Shaping a nanobody against a bacterial DUF2185 protein

The target is a bacterial DUF2185 domain-containing protein: MLRRVTKLNSERRKDDSWPFRDPPEVAVFISKKILSGEEWIYCVTHDADDGAWQFHPASGFISEDDVSIVSLRTVYQLDPSIESLVDLPLGHMAWRETQRNSWEIQKNET

The starting binder is a nanobody of 114 residues: QVQLVESGGGLVQAEGSLRLSCLVSGDVSSVVLPGWYRQAPGKQREFVARITSYGRTKYADSVRGRFTISKDNSKKTLYLQMGSLQPEDTAVYYCRLLSYGDYWGQGTQVTVSS

Predicted starting complex, target first:
Amino acid sequence: MLRRVTKLNSERRKDDSWPFRDPPEVAVFISKKILSGEEWIYCVTHDADDGAWQFHPASGFISEDDVSIVSLRTVYQLDPSIESLVDLPLGHMAWRETQRNSWEIQKNET
Amino acid sequence: QVQLVESGGGLVQAEGSLRLSCLVSGDVSSVVLPGWYRQAPGKQREFVARITSYGRTKYADSVRGRFTISKDNSKKTLYLQMGSLQPEDTAVYYCRLLSYGDYWGQGTQVTVSS
């Protein structure tokens, strides 16, 4: 008897594996430079006022012209590492020194 | 290297107005939550106002309706317009940039006399 028990279900769990409480279609704010690949997601805020998610580049002051609104799904497909932030509380932010670093979480005190 | 320089503080009579400025210079990361904080003598530093890079604002209840935060991205400057000032607004006011680092200015004194 030479059968191997294979974890076949990993492919099926891909179909069920939306990690956020927010629906995938929820609108979020992001930089066009991140969408184009010119910049990476440096910081994420989860706003206390209305639950909005915002995804910020490492660049300094940004203009209104750099803002885009996309689905949360779009951001997740672009950078799946944001999955580690599914439990980021309202009124908190996460930032990292590089795209490879772990997130550092802090309350934004507003 | 990032530097924050506050200006615009001073002595003003109650019901008066002041406009604070915070000039940001140097090689700064994304400025996520520019804001103003204040510390009165013997008190802990407290939140006053913040504005996100995308323009969303929040105010402490004690200043709502009297203070207005704004920014000018081209001048790399954060502003706090303070109106209807009262003696309890007397404090050192600090600008803060929360970005790749957590940066604070040296503070500017605001004194409101009755």

The site spans target strands and loops. It includes an aromatic and sulfur-containing patch (Y42, C43, M93, W95), a largely nonpolar area around F29, I30, H56 and V67, an acidic stretch (D47, D49, D50), and the loop from P57 to I62. The nanobody meets it with its three binding loops, CDR1 to CDR3, and part of its framework. Numbering is sequential along each chain, with no antibody scheme. All structures and binding effects here are computed predictions, not experimental results.

Q: What does D102->Y in the binder's CDR3 do?

A: The variant is expected to bind about as well as the start. The aspartate only grazes target Q106, while tyrosine rests against target E109. Other contacts disappear, including a hydrogen bond to target H56. The starting design remains the current lead.

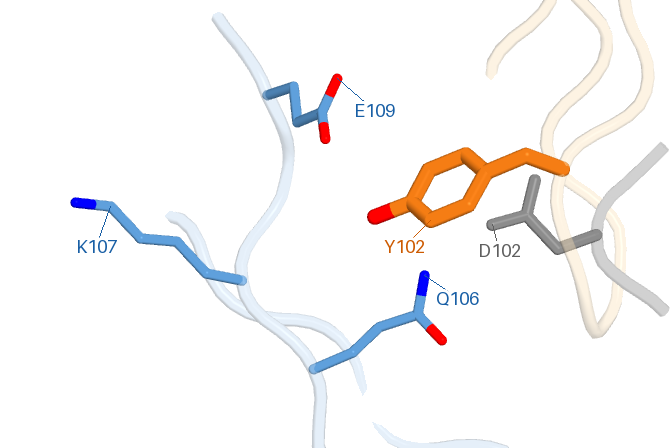
D102->Y, with the old side chain gray, the new one orange, and target Q106, K107 and E109 blue. Here and below, any dashes link polar atoms that lie close in one sampled model; the description keeps to bonds found in a majority of the models.

Q: How does L98->K, also in CDR3, fare?

A: Predicted binding is essentially unchanged, and leucine stays. Both residues lie against target M93 and Q106, so lysine's hydrocarbon stem can probably stand in for leucine.

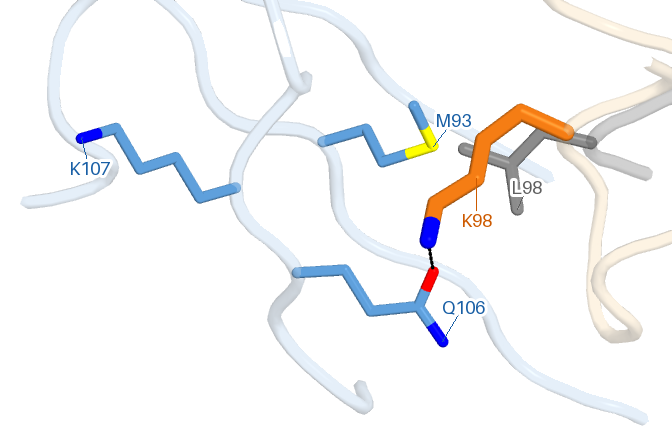
L98->K beside target M93, Q106 and K107.

Q: What about S53->N in CDR2?

A: A stronger binder is expected, and this becomes the current lead. Asparagine keeps serine's hydrogen bond to target H56 and its contact with target I62, and now packs against that histidine too. The longer polar side chain may fill the space better. Binder Y100 also gains a hydrogen bond to target E104 while leaving target Y42.

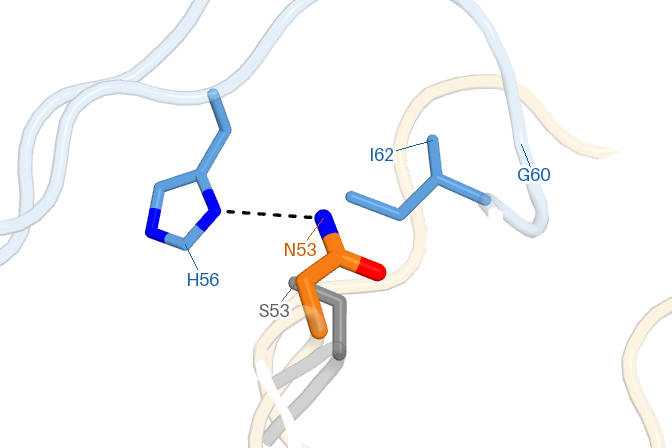
S53->N with target H56, G60 and I62.

Q: What happens with L33->F, R56->Y and Y100->E, one in each CDR?

A: The variant is expected to be a much weaker binder and is dropped. It cannot be placed reliably on the target. In the current lead, L33 touches target N108, R56 forms salt bridges with target D47 and D50, and Y100 meets target W95, E97 and E104. Removing a positive charge and adding a negative one near acidic residues could hurt, but the effects cannot be separated.

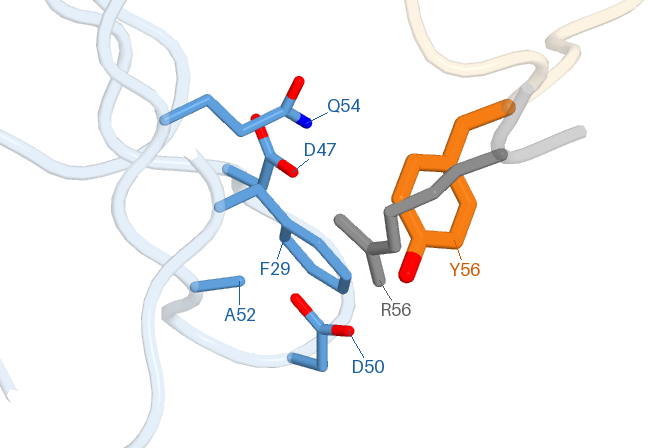
R56->Y with target F29, D47, D50 and Q54.

Q: Does Y54->F in CDR2 change anything?

A: Binding is expected to stay about level, and tyrosine is retained. Phenylalanine loses the hydrogen bonds to the backbone of target S31 and F55 but keeps the packing, including target F29, I30, H56, I62 and V67. In this setting, the ring seems to do most of the work.

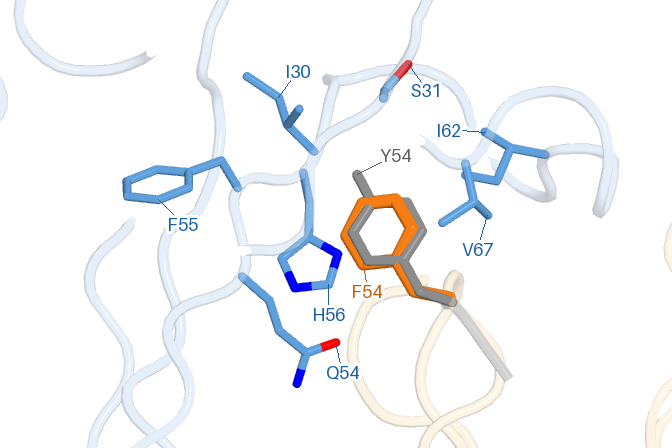
Y54->F among target I30, S31, F55, H56, I62 and V67.

Q: What follows from S29->Q in CDR1?

A: Neither a stronger nor a weaker binder is expected, so the current lead stands. Serine sits against target Y42, whereas glutamine only brushes it and target A58 to G60. A salt bridge and some hydrogen bonds vanish elsewhere without evident cost.

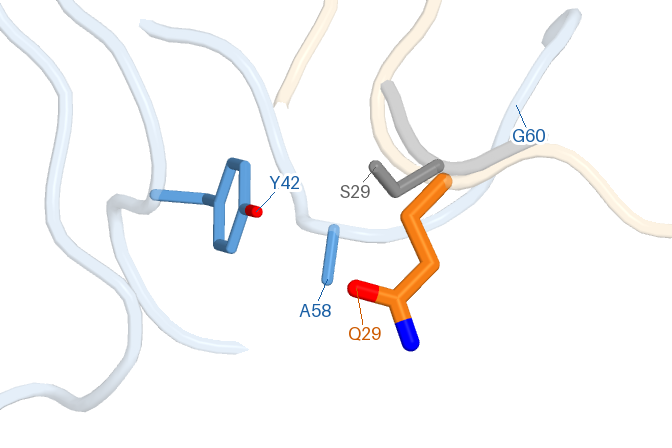
S29->Q near target Y42, A58 and G60.

Q: How do T52->Y, Y54->F and R56->I work together in CDR2?

A: They give what is expected to be a weaker binder and are not kept. The nanobody shifts on the site. Its Y52 packs against target T45, Q54 and H56 but lacks threonine's hydrogen bond to target Q54, and its F54 lacks tyrosine's bonds to the target backbone. Binder I56 still touches target F29 but cannot pair with target D47 and D50, which turn to binder K58. The lost polar contacts may collectively explain the decline.

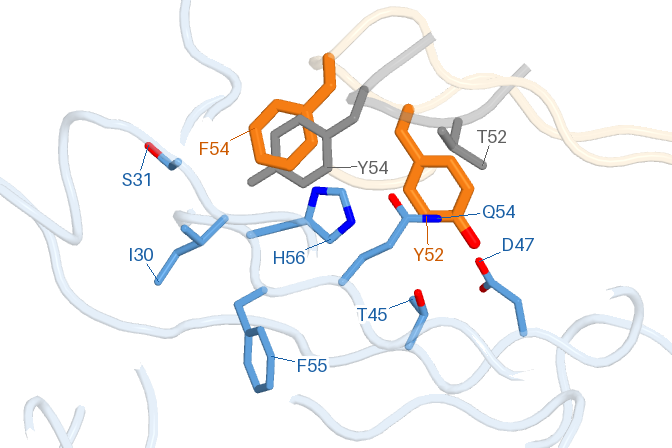
Y54->F and T52->Y with target I30, S31, T45, Q54 and H56.

Q: What comes of S30->Y and V31->Y in CDR1 with K58->Y in CDR2?

A: This variant is expected to bind more weakly and is set aside. Its position on the target is uncertain. In the current lead, S30 and V31 make backbone hydrogen bonds with target A58 and G60, and K58 forms a salt bridge with target D49. Bulky rings might disturb that close approach, and the lysine's charge is gone.

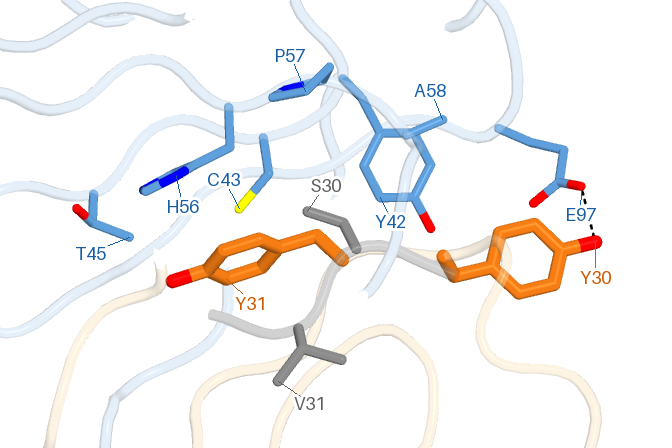
S30->Y and V31->Y with target Y42, H56, P57 and A58.

Q: What does S99->F in CDR3 do?

A: A weaker binder is expected, so serine stays. Phenylalanine adds target Y42 to serine's contact with target W95. Elsewhere, however, binder S29 and V31 lose packing and binder Y100 loses its hydrogen bond to target E104. Fitting the ring in may cost more than it returns.

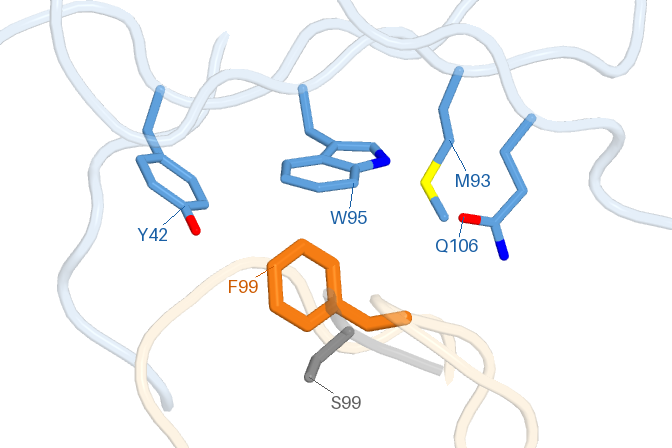
S99->F with target Y42, M93 and W95.

Q: And S99->P?

A: This variant is expected to be a much stronger binder and becomes the current lead. Where serine meets only target W95, proline lies against target Y42, M93 and W95. Its compact ring probably suits this patch and may steady CDR3. CDR1 also adjusts: binder S30 trades its hydrogen bond to target P57 for one from its own backbone to target Y42, which binder V32 now touches. Framework F47 reaches target E109.

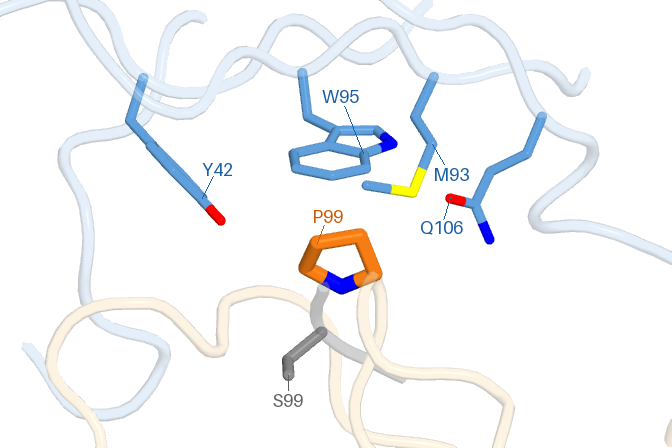
S99->P with target Y42, M93 and W95.

Q: What happens with S30->Y and V32->I in CDR1 plus N53->I in CDR2?

A: The prediction is a much weaker binder, and none is kept. Binder Y30 retains the backbone bond to target Y42, and binder I32 has the same partners as valine. Binder I53 packs against the target loop but loses asparagine's hydrogen bonds to target H56 and S59. That loss is a plausible cause, though it is not isolated.

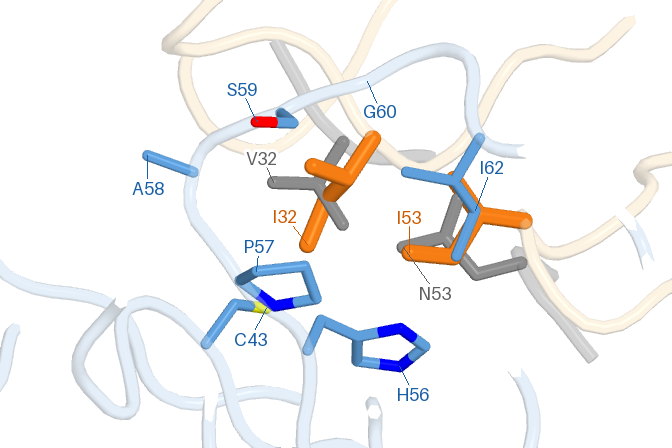
N53->I and V32->I with target C43, H56, S59, G60 and I62.

Q: How does L33->F in CDR1 fare alone?

A: It is expected to make a much weaker binder, so leucine remains. Phenylalanine keeps leucine's contacts with target T45 and N108 and adds target C43 and M93. These contacts do not explain the drop, although the ring may be too bulky here.

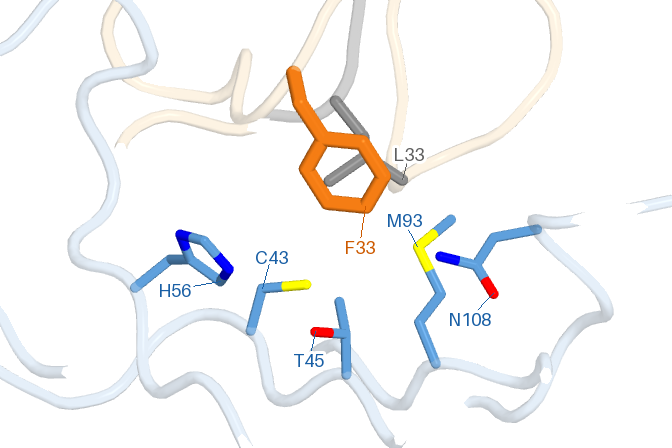
L33->F with target C43, T45, M93 and N108.

Q: What about N53->G in CDR2 with P99->S and G101->R in CDR3?

A: Far weaker binding is expected, and the current lead stands. No dependable bound arrangement emerges. The variant removes the asparagine that bonds to target H56 and S59 and the proline that meets target Y42, M93 and W95. Both losses probably matter. Binder G101 has no consistent partner, and arginine's effect there is unknown.

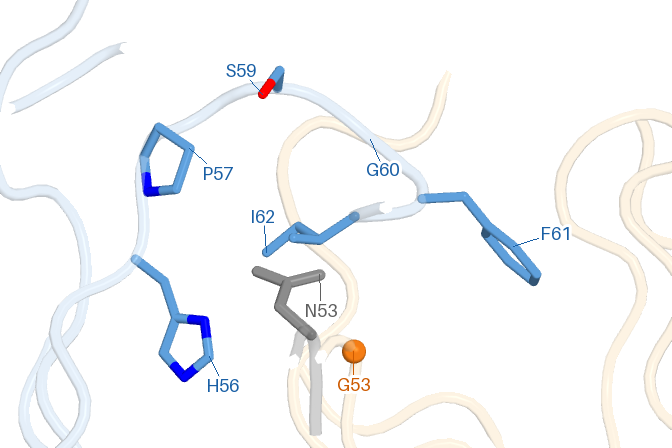
N53->G with target H56, S59, G60 and I62.

Q: What do R50->H and Y54->D in CDR2 do alongside L98->N in CDR3?

A: The result is expected to be a much weaker binder and is discarded. Its placement is too uncertain to read contacts from. In the current lead, R50 pairs with target D47 and E109, Y54 nestles among target F29, I30 and V67, and L98 touches target M93 and N108. Less positive charge and less nonpolar surface probably suit this site poorly.

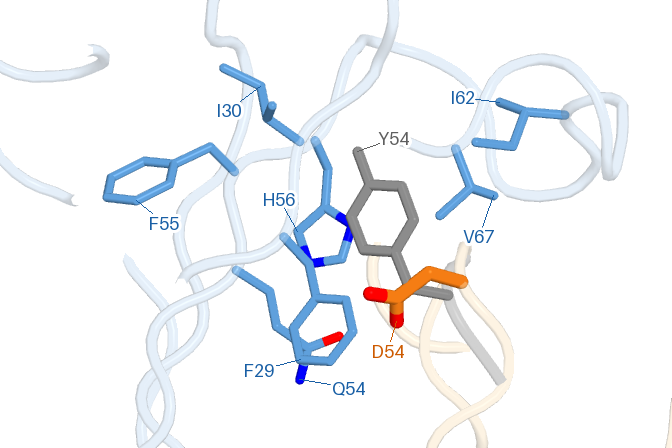
Y54->D, overlaid on the earlier design's pose, with target F29, I30, H56 and V67.

Q: What does Y54->F do now that the binder carries P99?

A: Here a weaker binder is expected, and the substitution is not kept. The hydrogen bonds to target S31 and F55 disappear as before, but so do the ring's contact with target I62 and binder S30's bond to target Y42. The hydroxyl's value apparently depends on the surrounding design.

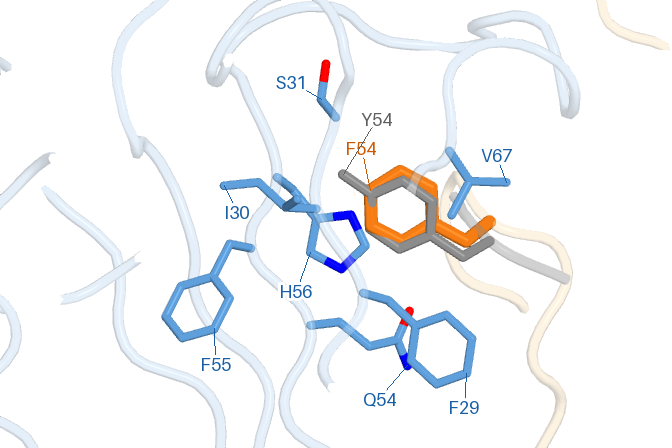
Y54->F with target F29, I30, S31, F55 and V67.

Q: How does P99->L in CDR3 compare with the current lead?

A: Leucine is expected to give a much weaker binder, so proline stays. It only skims target M93 and leaves target Y42 and W95, while CDR1 loses backbone bonds to target Y42 and G60. This suggests that proline's shape and backbone constraint matter more than hydrophobicity alone.

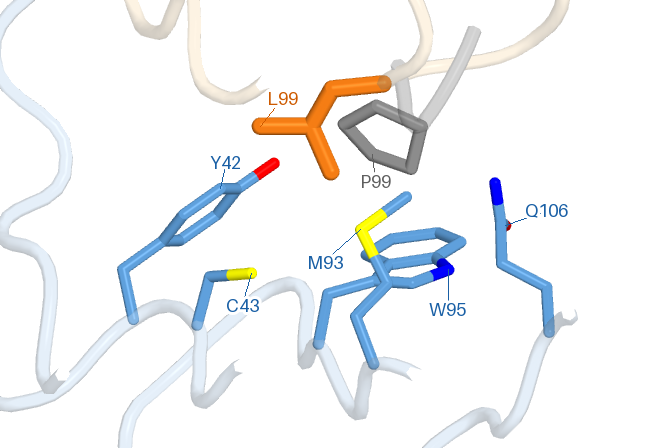
P99->L with target Y42, M93 and W95.

Q: What follows from R56->S in CDR2?

A: A far weaker binder is predicted, and arginine is retained. Serine can hydrogen bond to target Q54, but it gives up the packing against target F29 and the salt bridges to target D47 and D50. The acidic stretch appears to favor a long, positive side chain.

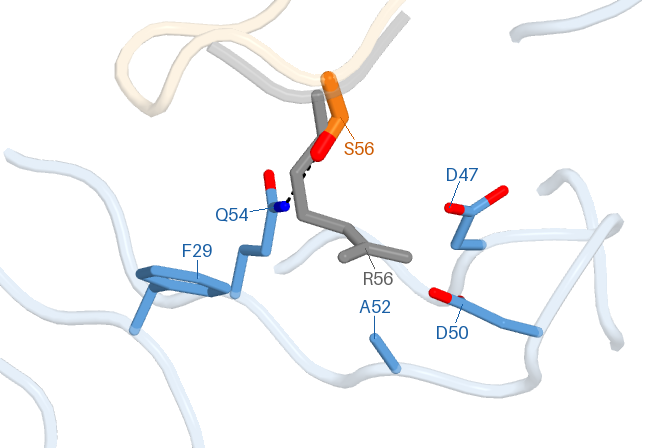
R56->S with target F29, D47, D50 and Q54.

Q: What happens when V31->A and L33->I in CDR1 join Y54->F in CDR2?

A: The variant is expected to be a stronger binder, and all three pass into the current lead. Binder A31 keeps the backbone bond to target G60. Binder I33 holds target T45 and exchanges target N108 for M93, while binder F54 keeps most of tyrosine's packing without its hydrogen bonds. Binder V32 gains target A58 and S59, and binder R50 bonds to the backbone of target N108. Since Y54->F alone is unfavorable in this background, the CDR1 pair probably supplies the benefit, though neither can be credited separately.

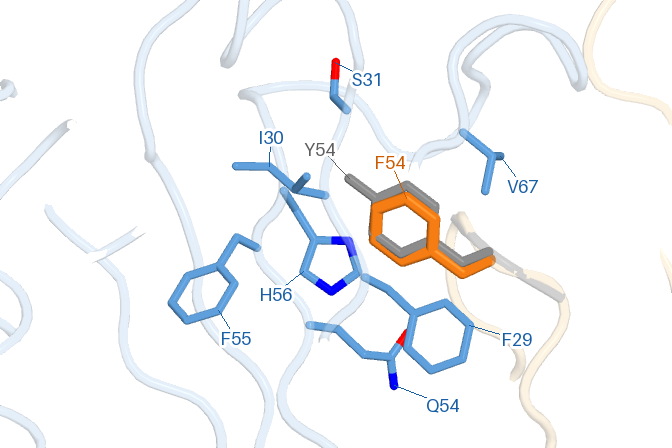
Y54->F with target F29, I30, Q54, H56 and V67.

Q: What does P99->S in CDR3 do on its own?

A: The variant is expected to be a much weaker binder, so proline is kept. With the ring that meets target Y42, M93 and W95 gone, the nanobody has no trustworthy placement. The other retained substitutions apparently cannot make up for it.

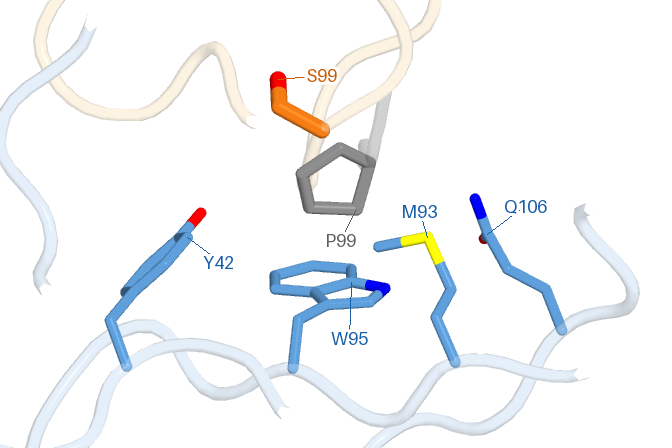
P99->S with target Y42, M93 and W95.

The best design overall carries V31->A, L33->I, S53->N, Y54->F and S99->P. It is expected to be a much stronger binder than the start, and its interface is modelled with confidence.

Its sequence is: QVQLVESGGGLVQAEGSLRLSCLVSGDVSSAVIPGWYRQAPGKQREFVARITNFGRTKYADSVRGRFTISKDNSKKTLYLQMGSLQPEDTAVYYCRLLPYGDYWGQGTQVTVSS

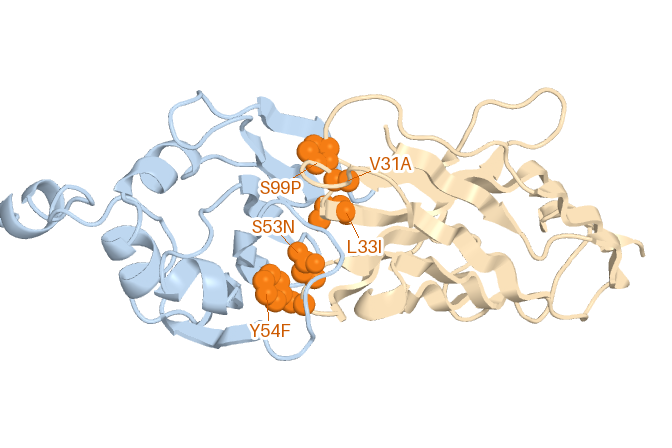
The final complex, with the target pale blue, the binder pale orange, and side chains that differ from the start as orange spheres.

Against this target, the predictions favor proline at binder position 99, facing target Y42, M93 and W95, and arginine at binder position 56, paired with target D47 and D50. Binder R50 and K58 extend that charge match. They also favor asparagine at binder position 53, bonding to target H56 and S59, and an aromatic ring at binder position 54, where the choice of tyrosine or phenylalanine depends on context. In CDR1, the favored designs have small residues at 30 and 31 that bond through their backbones, and aliphatic ones at 32 and 33. Framework contacts around target F61 complete the interface, though no variant tests them.

The predictions disfavor serine, leucine or phenylalanine at binder position 99, phenylalanine at 33 and serine at 56. Combinations that load CDR1 with bulky rings or strip CDR2 of its positive charges also fare poorly, and added contacts alone do not promise stronger predicted binding.